Researcher: A glutamate juts from one of the target's helices, right beside a patch of alanines, prolines and a phenylalanine. That is the site on this DUF2087 domain-containing protein from Microbacteriaceae, and our binder is an 85-residue minibinder.

Target: MTEESSISWRAVVAALANAEARRAYAHVVLGHDVADAPPKSVRQLERAGLIVADGDRFIADGSALRTLLRETAEESPQAGPERYLRRDGRVDRYPSKPDDRVELLGFIAAHVIAPDERLAEPELNERLLRFDEDTARLRRHLVDYGVLSRTPSGSEYALSPAGEFSPH

Starting binder: DEEEEREAARLERYIIYLYYYLLFAFRRRRRRGGRSSPRLRELMRRLISIMSFFYYSGPKSMSLKELREIARELKSIVRELKRLQ

Modelled complex:
Amino acid sequence: MTEESSISWRAVVAALANAEARRAYAHVVLGHDVADAPPKSVRQLERAGLIVADGDRFIADGSALRTLLRETAEESPQAGPERYLRRDGRVDRYPSKPDDRVELLGFIAAHVIAPDERLAEPELNERLLRFDEDTARLRRHLVDYGVLSRTPSGSEYALSPAGEFSPH
Amino acid sequence: DEEEEREAARLERYIIYLYYYLLFAFRRRRRRGGRSSPRLRELMRRLISIMSFFYYSGPKSMSLKELREIARELKSIVRELKRLQ
């Protein structure tokens, strides 16, 4: 019996299911020090391939997660928000599940407005038309779900930065 | 704490937007250049690592501080990508 050190989805899931290891991993992802993490948790992350030593610190090595992400995508080919779009690119139906709706709205917003852009309503509607003939409905969804916000004057729309969102 | 829950939900939506925005920006640059620079590949690897952690760990299990850090890191990638114009 020989098990080479290879990336295993079970090892990754086990590490992230452990609250201490999950917290340690989050610190590495964010560039923080893991000096306070239990040594067992750090070894678990290392064995799973989630972190690797880089001099006097650890870095998150994305190779394990990229492998799992590719496998997940292959097993769920309909997982993207495109499954809610018709072949012409317009919304076929808005998902009933809130998480799926947020994914779709984020996807649409990324196509129609840049992070630093401000658009008057007519230009925003023009860009939204590719996704829904009822542009007012789509625009309302984007505002209600906190993806876009109106400027204080109400004359323009912009991406709603975190911490500045005010629902309508 | 309802206020923290609303802020976490807003951050989740913002993070999801930034993810798709960056994916589309990376696709556009590939079409123009054909191959990616080492810097562009590093930014893509970083995006994938952050978002893999975000989706598999679950944003509902993250603290507000962690969500803010993720948003800050994604914005940093956006700024860096703009500088590569």
């Amino acid at each position: 019996m020989t098990e080479e050190s290879s990336i295993s989805w079970r090892a990754v899931v086990a590490a992230l299911a452990n609250a201490e290891a999950r917290r340690a991993y989050a610190h590495v992802v964010l560039g923080h020090d893991v000096a306070d993490a239990p040594p067992k948790s750090v070894r678990q992350l290392e064995r799973a391939g989630l972190i690797v030593a880089d001099g006097d610190r650890f870095i998150a090595d994305g190779s394990a997660l990229r492998t799992l992400l590719r496998e997940t995508a292959e097993e769920s080919p309909q997982a993207g928000p495109e499954r809610y779009l018709r072949r012409d690119g317009r919304v076929d139906r808005y998902p009933s599940k809130p998480d799926d709706r947020v994914e779709l709205l984020g996807f649409i917003a990324a196509h129609v407005i840049a992070p630093d852009e401000r658009l008057a309503e007519p230009e925003l509607n023009e860009r939204l038309l590719r996704f829904d003939e009822d542009t007012a409905r789509l625009r309302r969804h984007l505002v209600d779900y906190g993806v876009l916000s109106r400027t204080p004057s109400g004359s323009e729309y912009a991406l709603s930065p975190a911490g500045e969102f005010s629902p309508h | 704490d309802e206020e923290e829950e609303r802020e976490a939900a807003r951050l989740e939506r913002y993070i999801i937007y930034l993810y798709y925005y960056l994916l589309f920006a990376f696709r556009r640059r590939r079409r123009r250049g054909g191959r990616s620079s080492p810097r562009l590949r590093e930014l893509m690897r970083r995006l994938i690592s952050i978002m893999s952690f975000f989706y598999y760990s679950g944003p509902k299990s993250m603290s507000l501080k962690e969500l803010r850090e993720i948003a800050r890191e994604l914005k940093s990638i956006v700024r860096e990508l703009k500088r590569l114009q």

Modeller: That glutamate is the target's Glu103. Every structure and binding effect here comes from computational prediction, and none is measured.

Researcher: The first round has R13E, I16F and I48E. In the binder's first helix, Arg13 packs against target Tyr145 and hydrogen-bonds to its backbone, and Ile16 touches Glu103. Ile48, in the second helix, meets target Arg66. Might this variant bind more poorly?

Modeller: Yes, far poorer binding is expected. Glu13 trades Tyr145 for target Val102, Phe16 touches Val102 and Glu103, and Glu48 only grazes Arg66. Extra negative charge may not suit this acidic patch, though no single mutation can be blamed.

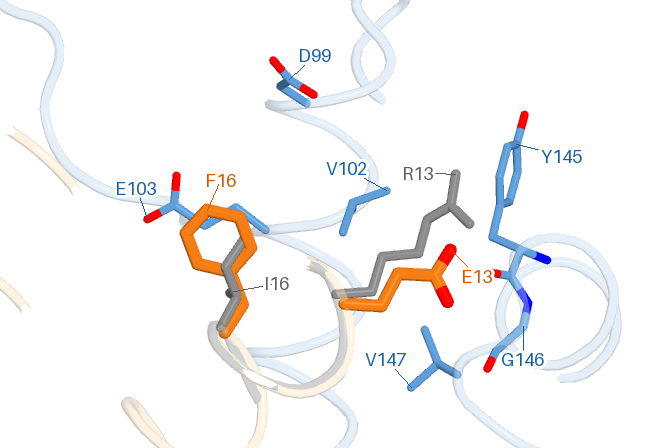
R13E and I16F near Val102, Glu103 and Tyr145, with old side chains gray, new ones orange and target residues blue. Dashes in these pictures mark polar contacts in a single prediction; the text counts only contacts that most of the models share.

Researcher: Ser52, in the second helix, rests on target Leu65. Would S52P be an upgrade?

Modeller: No, a predicted downgrade. Proline keeps Leu65 and adds target Leu16, but it lacks a backbone amide hydrogen and probably strains the helix.

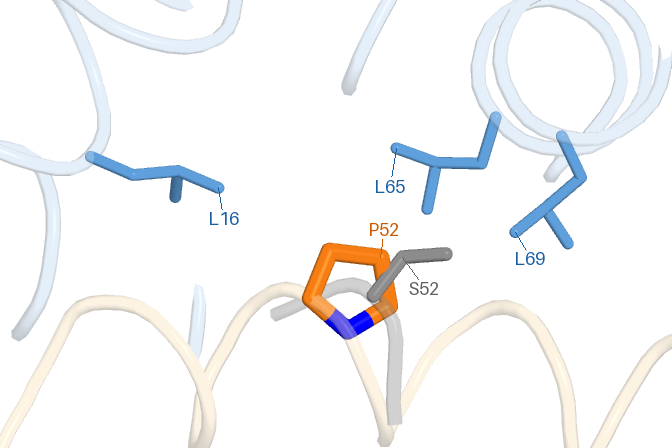
S52P near target Leu16, Leu65 and Leu69.

Researcher: Next, Y20I and I70L. First-helix Tyr20 lies against target Pro81 and Phe107 and hydrogen-bonds to Glu103. Third-helix Ile70 has no stable contact. Would these raise or lower binding?

Modeller: Lower it sharply, most likely, and the variant cannot be placed on the target with confidence. I suspect Y20I, since isoleucine offers neither ring nor hydroxyl.

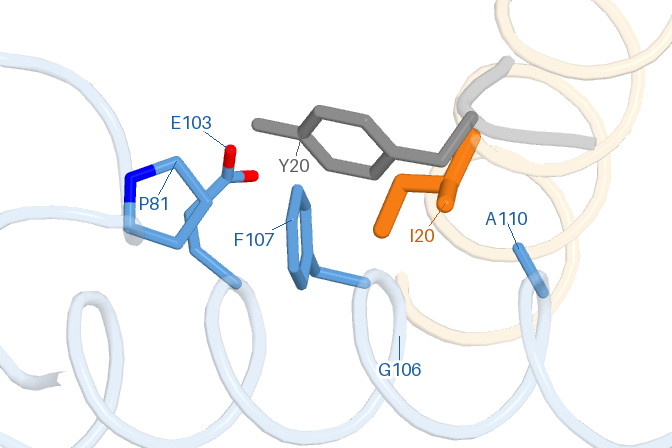
Y20I laid onto the earlier pose, near target Pro81, Glu103 and Phe107.

Researcher: First-helix Phe24 covers target Phe107, Ala110 and His111. In the second helix, Phe53 meets target Tyr25 and Ala26, and Tyr55 hydrogen-bonds to Glu103. Should F24Y, F53D and Y55A together be avoided?

Modeller: Yes, predicted binding drops steeply. Tyr24 keeps only His111, Asp53 and Ala55 hold nothing, and binder Lys60 loses its salt bridge to target Asp99. The losses probably add up.

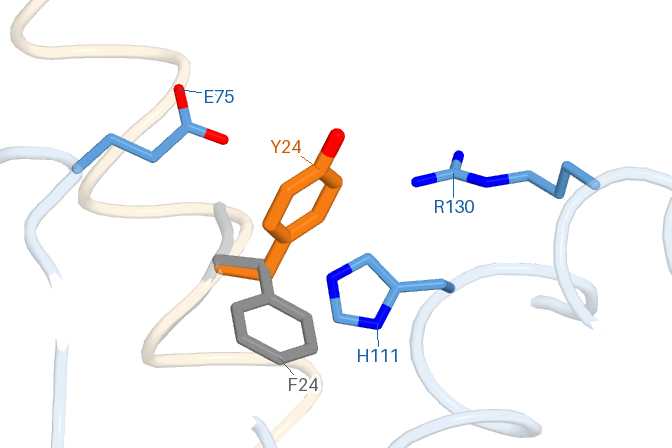
F24Y near target Glu75, His111 and Arg130.

Researcher: What affinity change is expected for A9K with Y14F, both in the first helix? Ala9 has no lasting contact, while Tyr14 sits on target Leu159, Pro161 and Ala162.

Modeller: A predicted increase, so this becomes the working design. Phe14 keeps Leu159 and Pro161, and Lys9 finds no partner. That nonpolar surface may prefer a ring without a hydroxyl, but either mutation could be responsible.

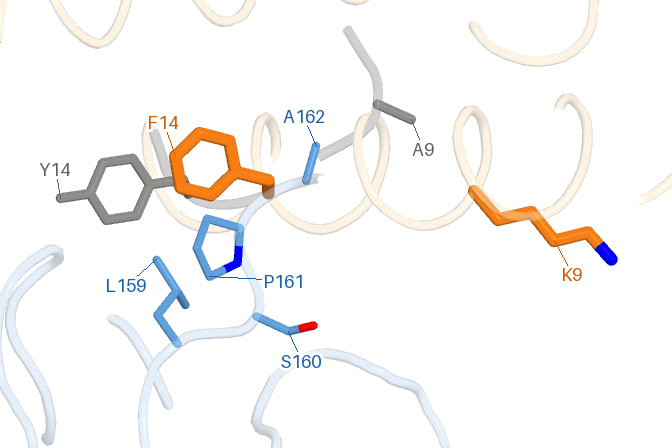
Y14F and A9K, with target Leu159, Pro161 and Ala162.

Researcher: First-helix Arg10 brushes target Ser160 and Ala162, and second-helix Arg41 makes no firm contact. Might R10A with R41Y bind more poorly?

Modeller: No, predicted binding is similar, and the working design stays. Ala10 just brushes Ala162 and Tyr41 engages nothing, so these arginines seem to contribute little directly.

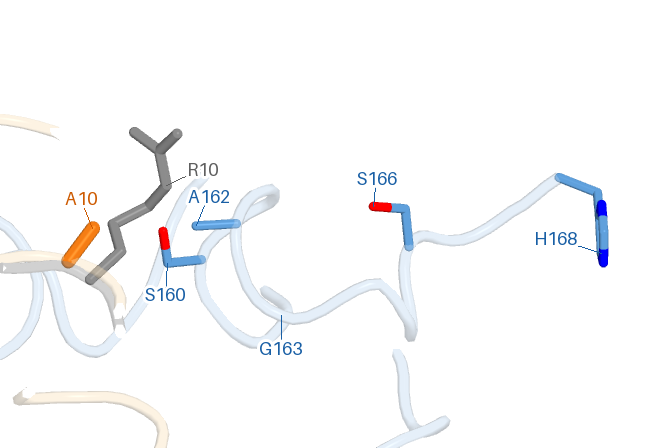
R10A near target Ser160 and Ala162.

Researcher: Suppose someone swaps in E3A and R41V. Neither Glu3, near the binder's start, nor Arg41 holds the target. An upgrade?

Modeller: No, the prediction is a downgrade. The replacements make no stable contact either, so the contacts don't explain it. Valine's weak preference for helices might contribute.

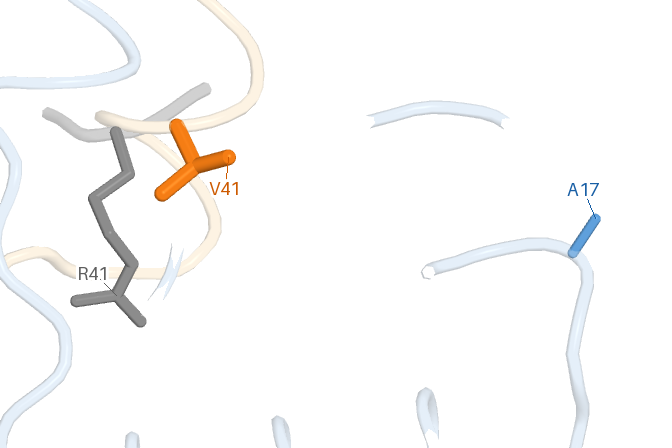
R41V near target Ala17.

Researcher: Arg13 now packs against target Tyr145 and Gly146, keeping its hydrogen bond. Would R13K raise or lower binding?

Modeller: Lower it a great deal, by the prediction. Lysine retains the charge and the bond to Tyr145's backbone, but the packing goes and the binder shifts. That may not fully explain the drop, but matching the charge appears insufficient.

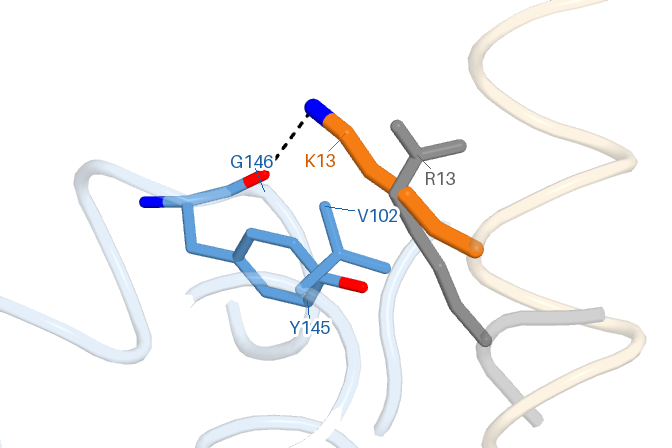
R13K near target Val102, Tyr145 and Gly146.

Researcher: Lys82, late in the third helix, forms a salt bridge with target Asp116. Should K82R be avoided?

Modeller: No, it boosts predicted binding and joins the working design. The bridge persists, and arginine's flat guanidinium may pair better with the carboxylate. The binder also shifts, bringing its Tyr56 against target Leu16.

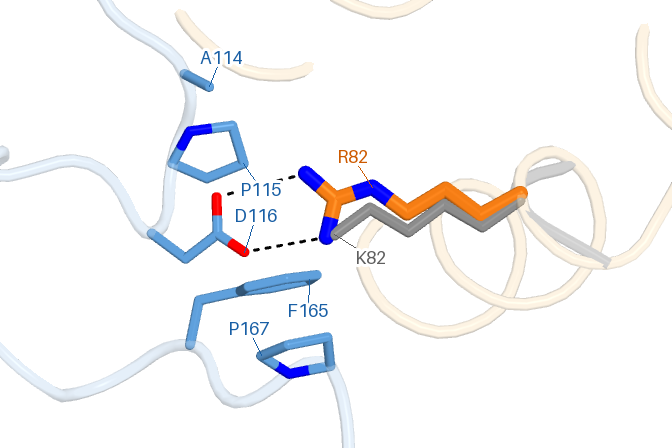
K82R near target Pro115, Asp116 and Pro167.

Researcher: What is expected from R13H, Y20W and F53Y? Arg13 touches target Val102, Tyr145 and Gly146; Tyr20 has Pro81, Phe107 and Glu103; and Phe53 meets target Tyr25, Ala26 and Val29.

Modeller: A decrease in predicted affinity. His13 still hydrogen-bonds to Tyr145 but loses Gly146, Trp20 keeps the tyrosine's partners, and Tyr53 retains only Ala26. Thinner packing is a plausible cause, though the culprit is uncertain.

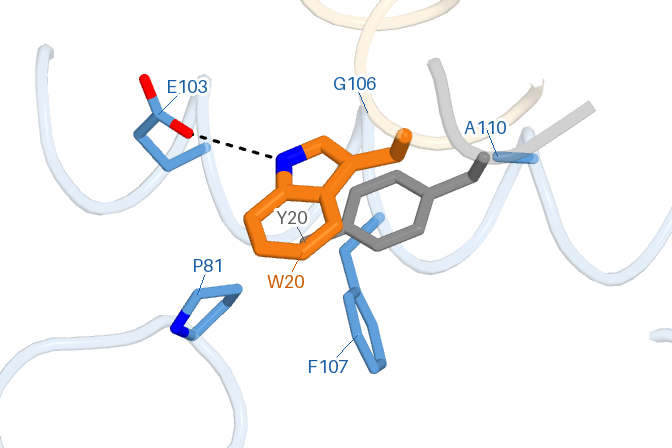
Y20W near target Pro81, Glu103 and Phe107.

Researcher: Now Y19K, F24L and I70L. Neither first-helix Tyr19 nor Ile70 has a regular partner, and Phe24 still covers Phe107, Ala110 and His111. Might this bind more poorly?

Modeller: No, it is predicted to bind better, and all three carry forward. Lys19 forms a salt bridge with Glu103, Leu24 keeps Ala110 and His111, and Leu70 stays unengaged. The new charge pair is an appealing explanation, but it isn't isolated.

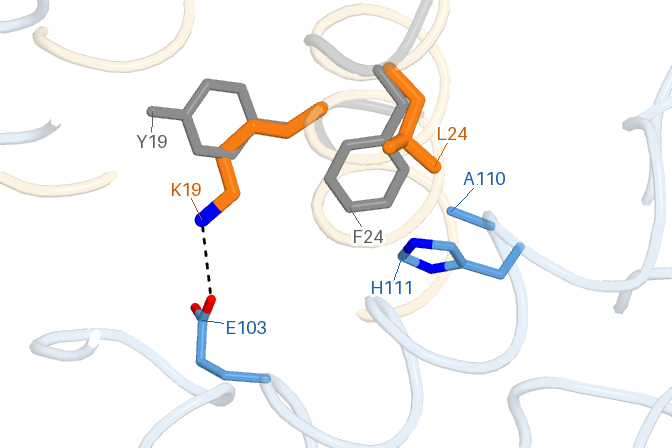
F24L and Y19K near target Glu103, Ala110 and His111.

Researcher: First-helix Leu23 has no stable contact, and by now neither does Ile48. Would L23M with I48K be an upgrade?

Modeller: More of a wash in the prediction, so neither is kept. Both replacements also stay clear of the target, which probably explains the indifference.

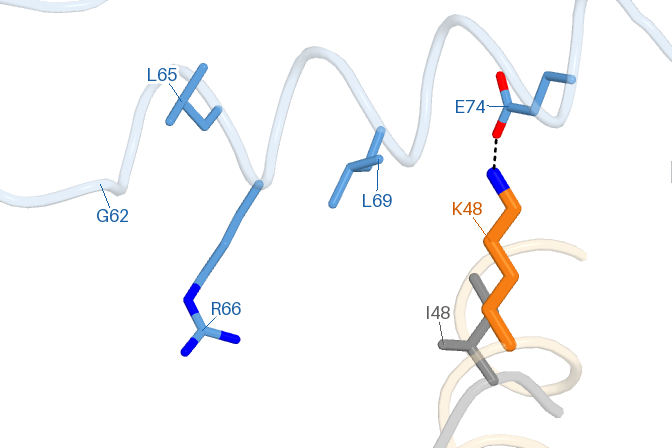
I48K near target Leu65, Arg66 and Glu74.

Researcher: Consider Y17I, Y20H and S57Q. First-helix Tyr17 nestles among target Ala109, Ala110, Pro115 and Leu159, hydrogen-bonding to the Ile113 backbone. Tyr20 lies on Pro81, Glu103 and Phe107, and second-helix Ser57 is free. Does binding rise or fall?

Modeller: It is predicted to fall a long way. His20 still hydrogen-bonds to Glu103 and Gln57 stays free, but Ile17 reaches only target Val147 and Leu159. Vacating the tyrosine's pocket is the likeliest cost.

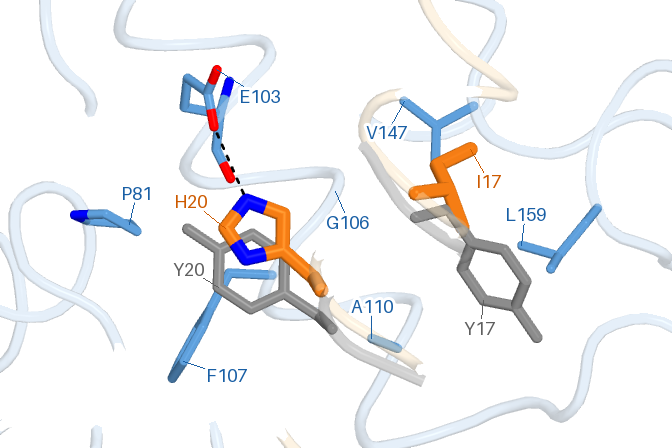
Y20H and Y17I near target Glu103, Phe107, Val147 and Leu159.

Researcher: Should Y17W, R30E and S57N be avoided? Tyr17 occupies that same pocket, while Ser57 and first-helix Arg30 have no partners.

Modeller: Yes, modelled binding drops heavily. Trp17 keeps the packing and adds target Ala114, but hydrogen-bonds to the backbone of Ala109 instead of Ile113. Glu30 and Asn57 engage nothing. Filling the pocket may not suffice, although the charge reversal could also matter.

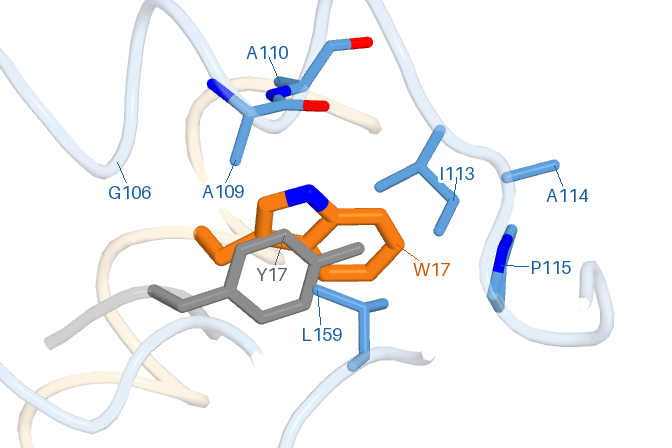
Y17W near target Ala109, Ile113, Ala114 and Pro115.

Researcher: First-helix Leu11 has drifted off target Ala162 and lacks a stable contact. What is expected for L11T?

Modeller: A decrease in computed binding. Threonine has no partner either, so direct contacts give no explanation. Its branching near the backbone may weaken the helix.

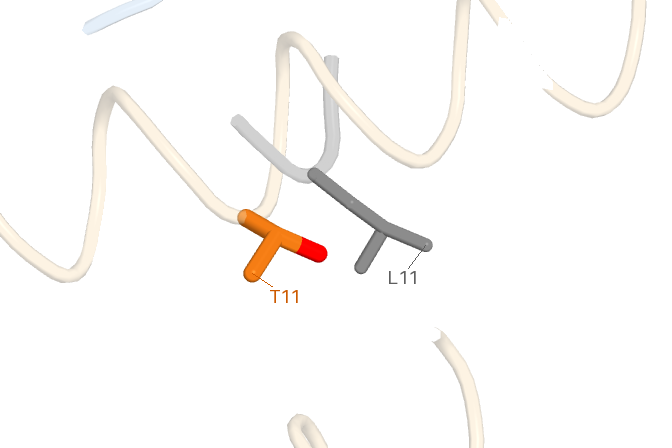
L11T, with no target residue close enough to draw.

Researcher: Second-helix Ser49 holds nothing on the target. Might S49H bind more poorly?

Modeller: No, binding should be similar, and the working design stands. Histidine skims target residues including Tyr25, Val29 and Leu65, probably too lightly to matter.

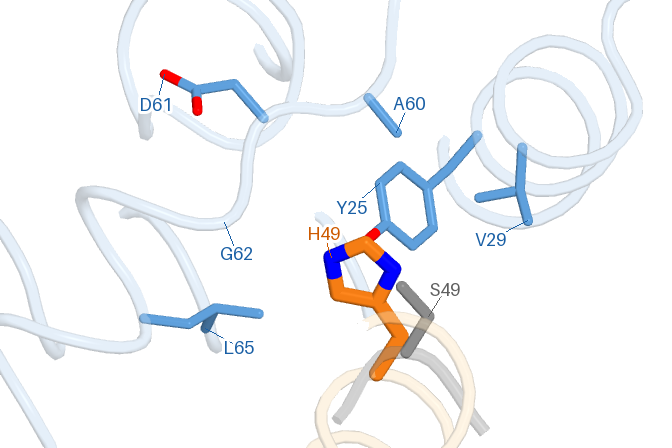
S49H near target Tyr25, Val29 and Leu65.

Researcher: Suppose Y17M alone replaces the tyrosine that fills the pocket and bonds to Ile113. An upgrade?

Modeller: No, a large predicted downgrade. Methionine keeps Ala109, Ala110 and Leu159 but loses Pro115 and the hydrogen bond. Every replacement here loses that bond to Ile113, suggesting that the ring's precise placement of its hydroxyl matters.

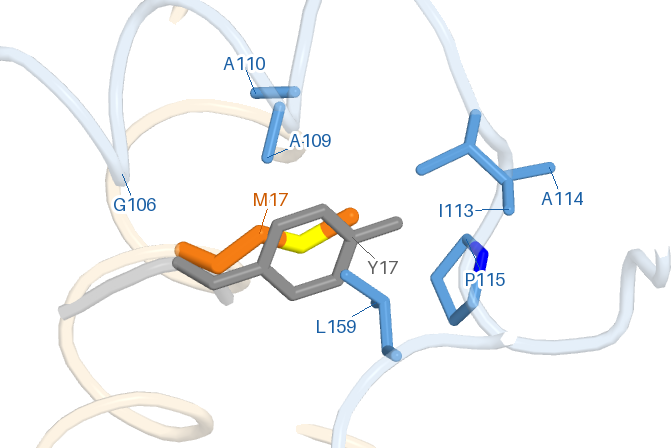
Y17M near target Ala110, Ile113, Pro115 and Leu159.

Researcher: Would R13A with K75M raise or lower binding? Arg13 touches target Val102, Gly146 and Val147 and bonds to Tyr145's backbone. Third-helix Lys75 has no stable partner.

Modeller: Raise it, most likely, and both are kept. Met75 settles against target Pro115, Phe165 and Pro167, a nonpolar patch that suits it. Ala13 touches only Val147, but binder Lys9 now packs on Tyr145 and hydrogen-bonds to the backbone of target Asp144. Those gains may cover for the arginine, though the credit can't be divided.

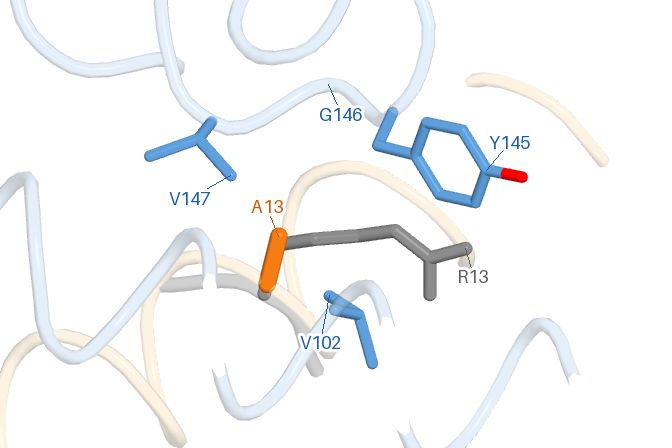
R13A near target Val102, Tyr145 and Val147.

Researcher: Which design comes out best overall?

Modeller: That one, carrying A9K, R13A, Y14F, Y19K, F24L, I70L, K75M and K82R. It is predicted to bind far better than the start, with a confidently modelled interface.

Final binder: DEEEEREAKRLEAFIIYLKYYLLLAFRRRRRRGGRSSPRLRELMRRLISIMSFFYYSGPKSMSLKELRELARELMSIVRELRRLQ

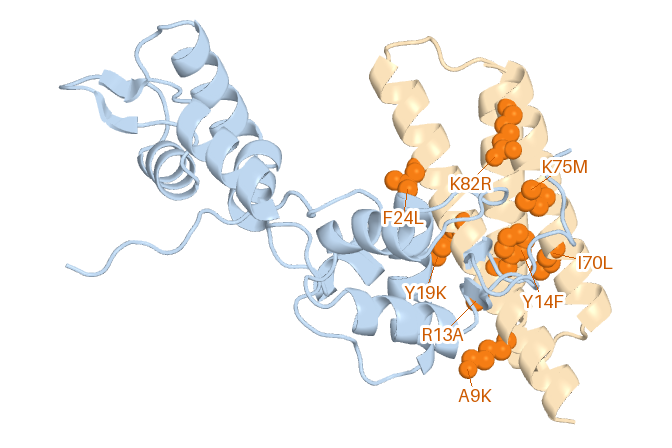
The final complex, with the target pale blue, the binder pale orange and side chains that differ from the start as orange spheres.

Researcher: So what does this target want from a binder?

Modeller: The predictions favor a first helix anchored by Tyr17, reaching the target's Ile113 backbone, and by Tyr20, packing on Pro81 and Phe107 while bonding to Glu103. The evidence is firmer for Tyr17, since Tyr20 never changes alone.

Around them, the best design places nonpolar side chains: Phe14 on target Leu159 and Pro161, Leu24 on Ala110 and His111, and Met75 on Pro115, Phe165 and Pro167. The target's acids take positive or hydrogen-bonding partners, with Lys19 and Tyr55 at Glu103, Lys60 at Asp99, Arg68 at Glu164 and Arg82 at Asp116. Position 13 can be small, at least alongside Lys9 and Met75.

The predictions argue against replacing either anchoring tyrosine, putting lysine at 13, or stripping the rings from 53 and 55 together. They also discourage proline at 52 and threonine at 11, probably because the helices must hold their shape.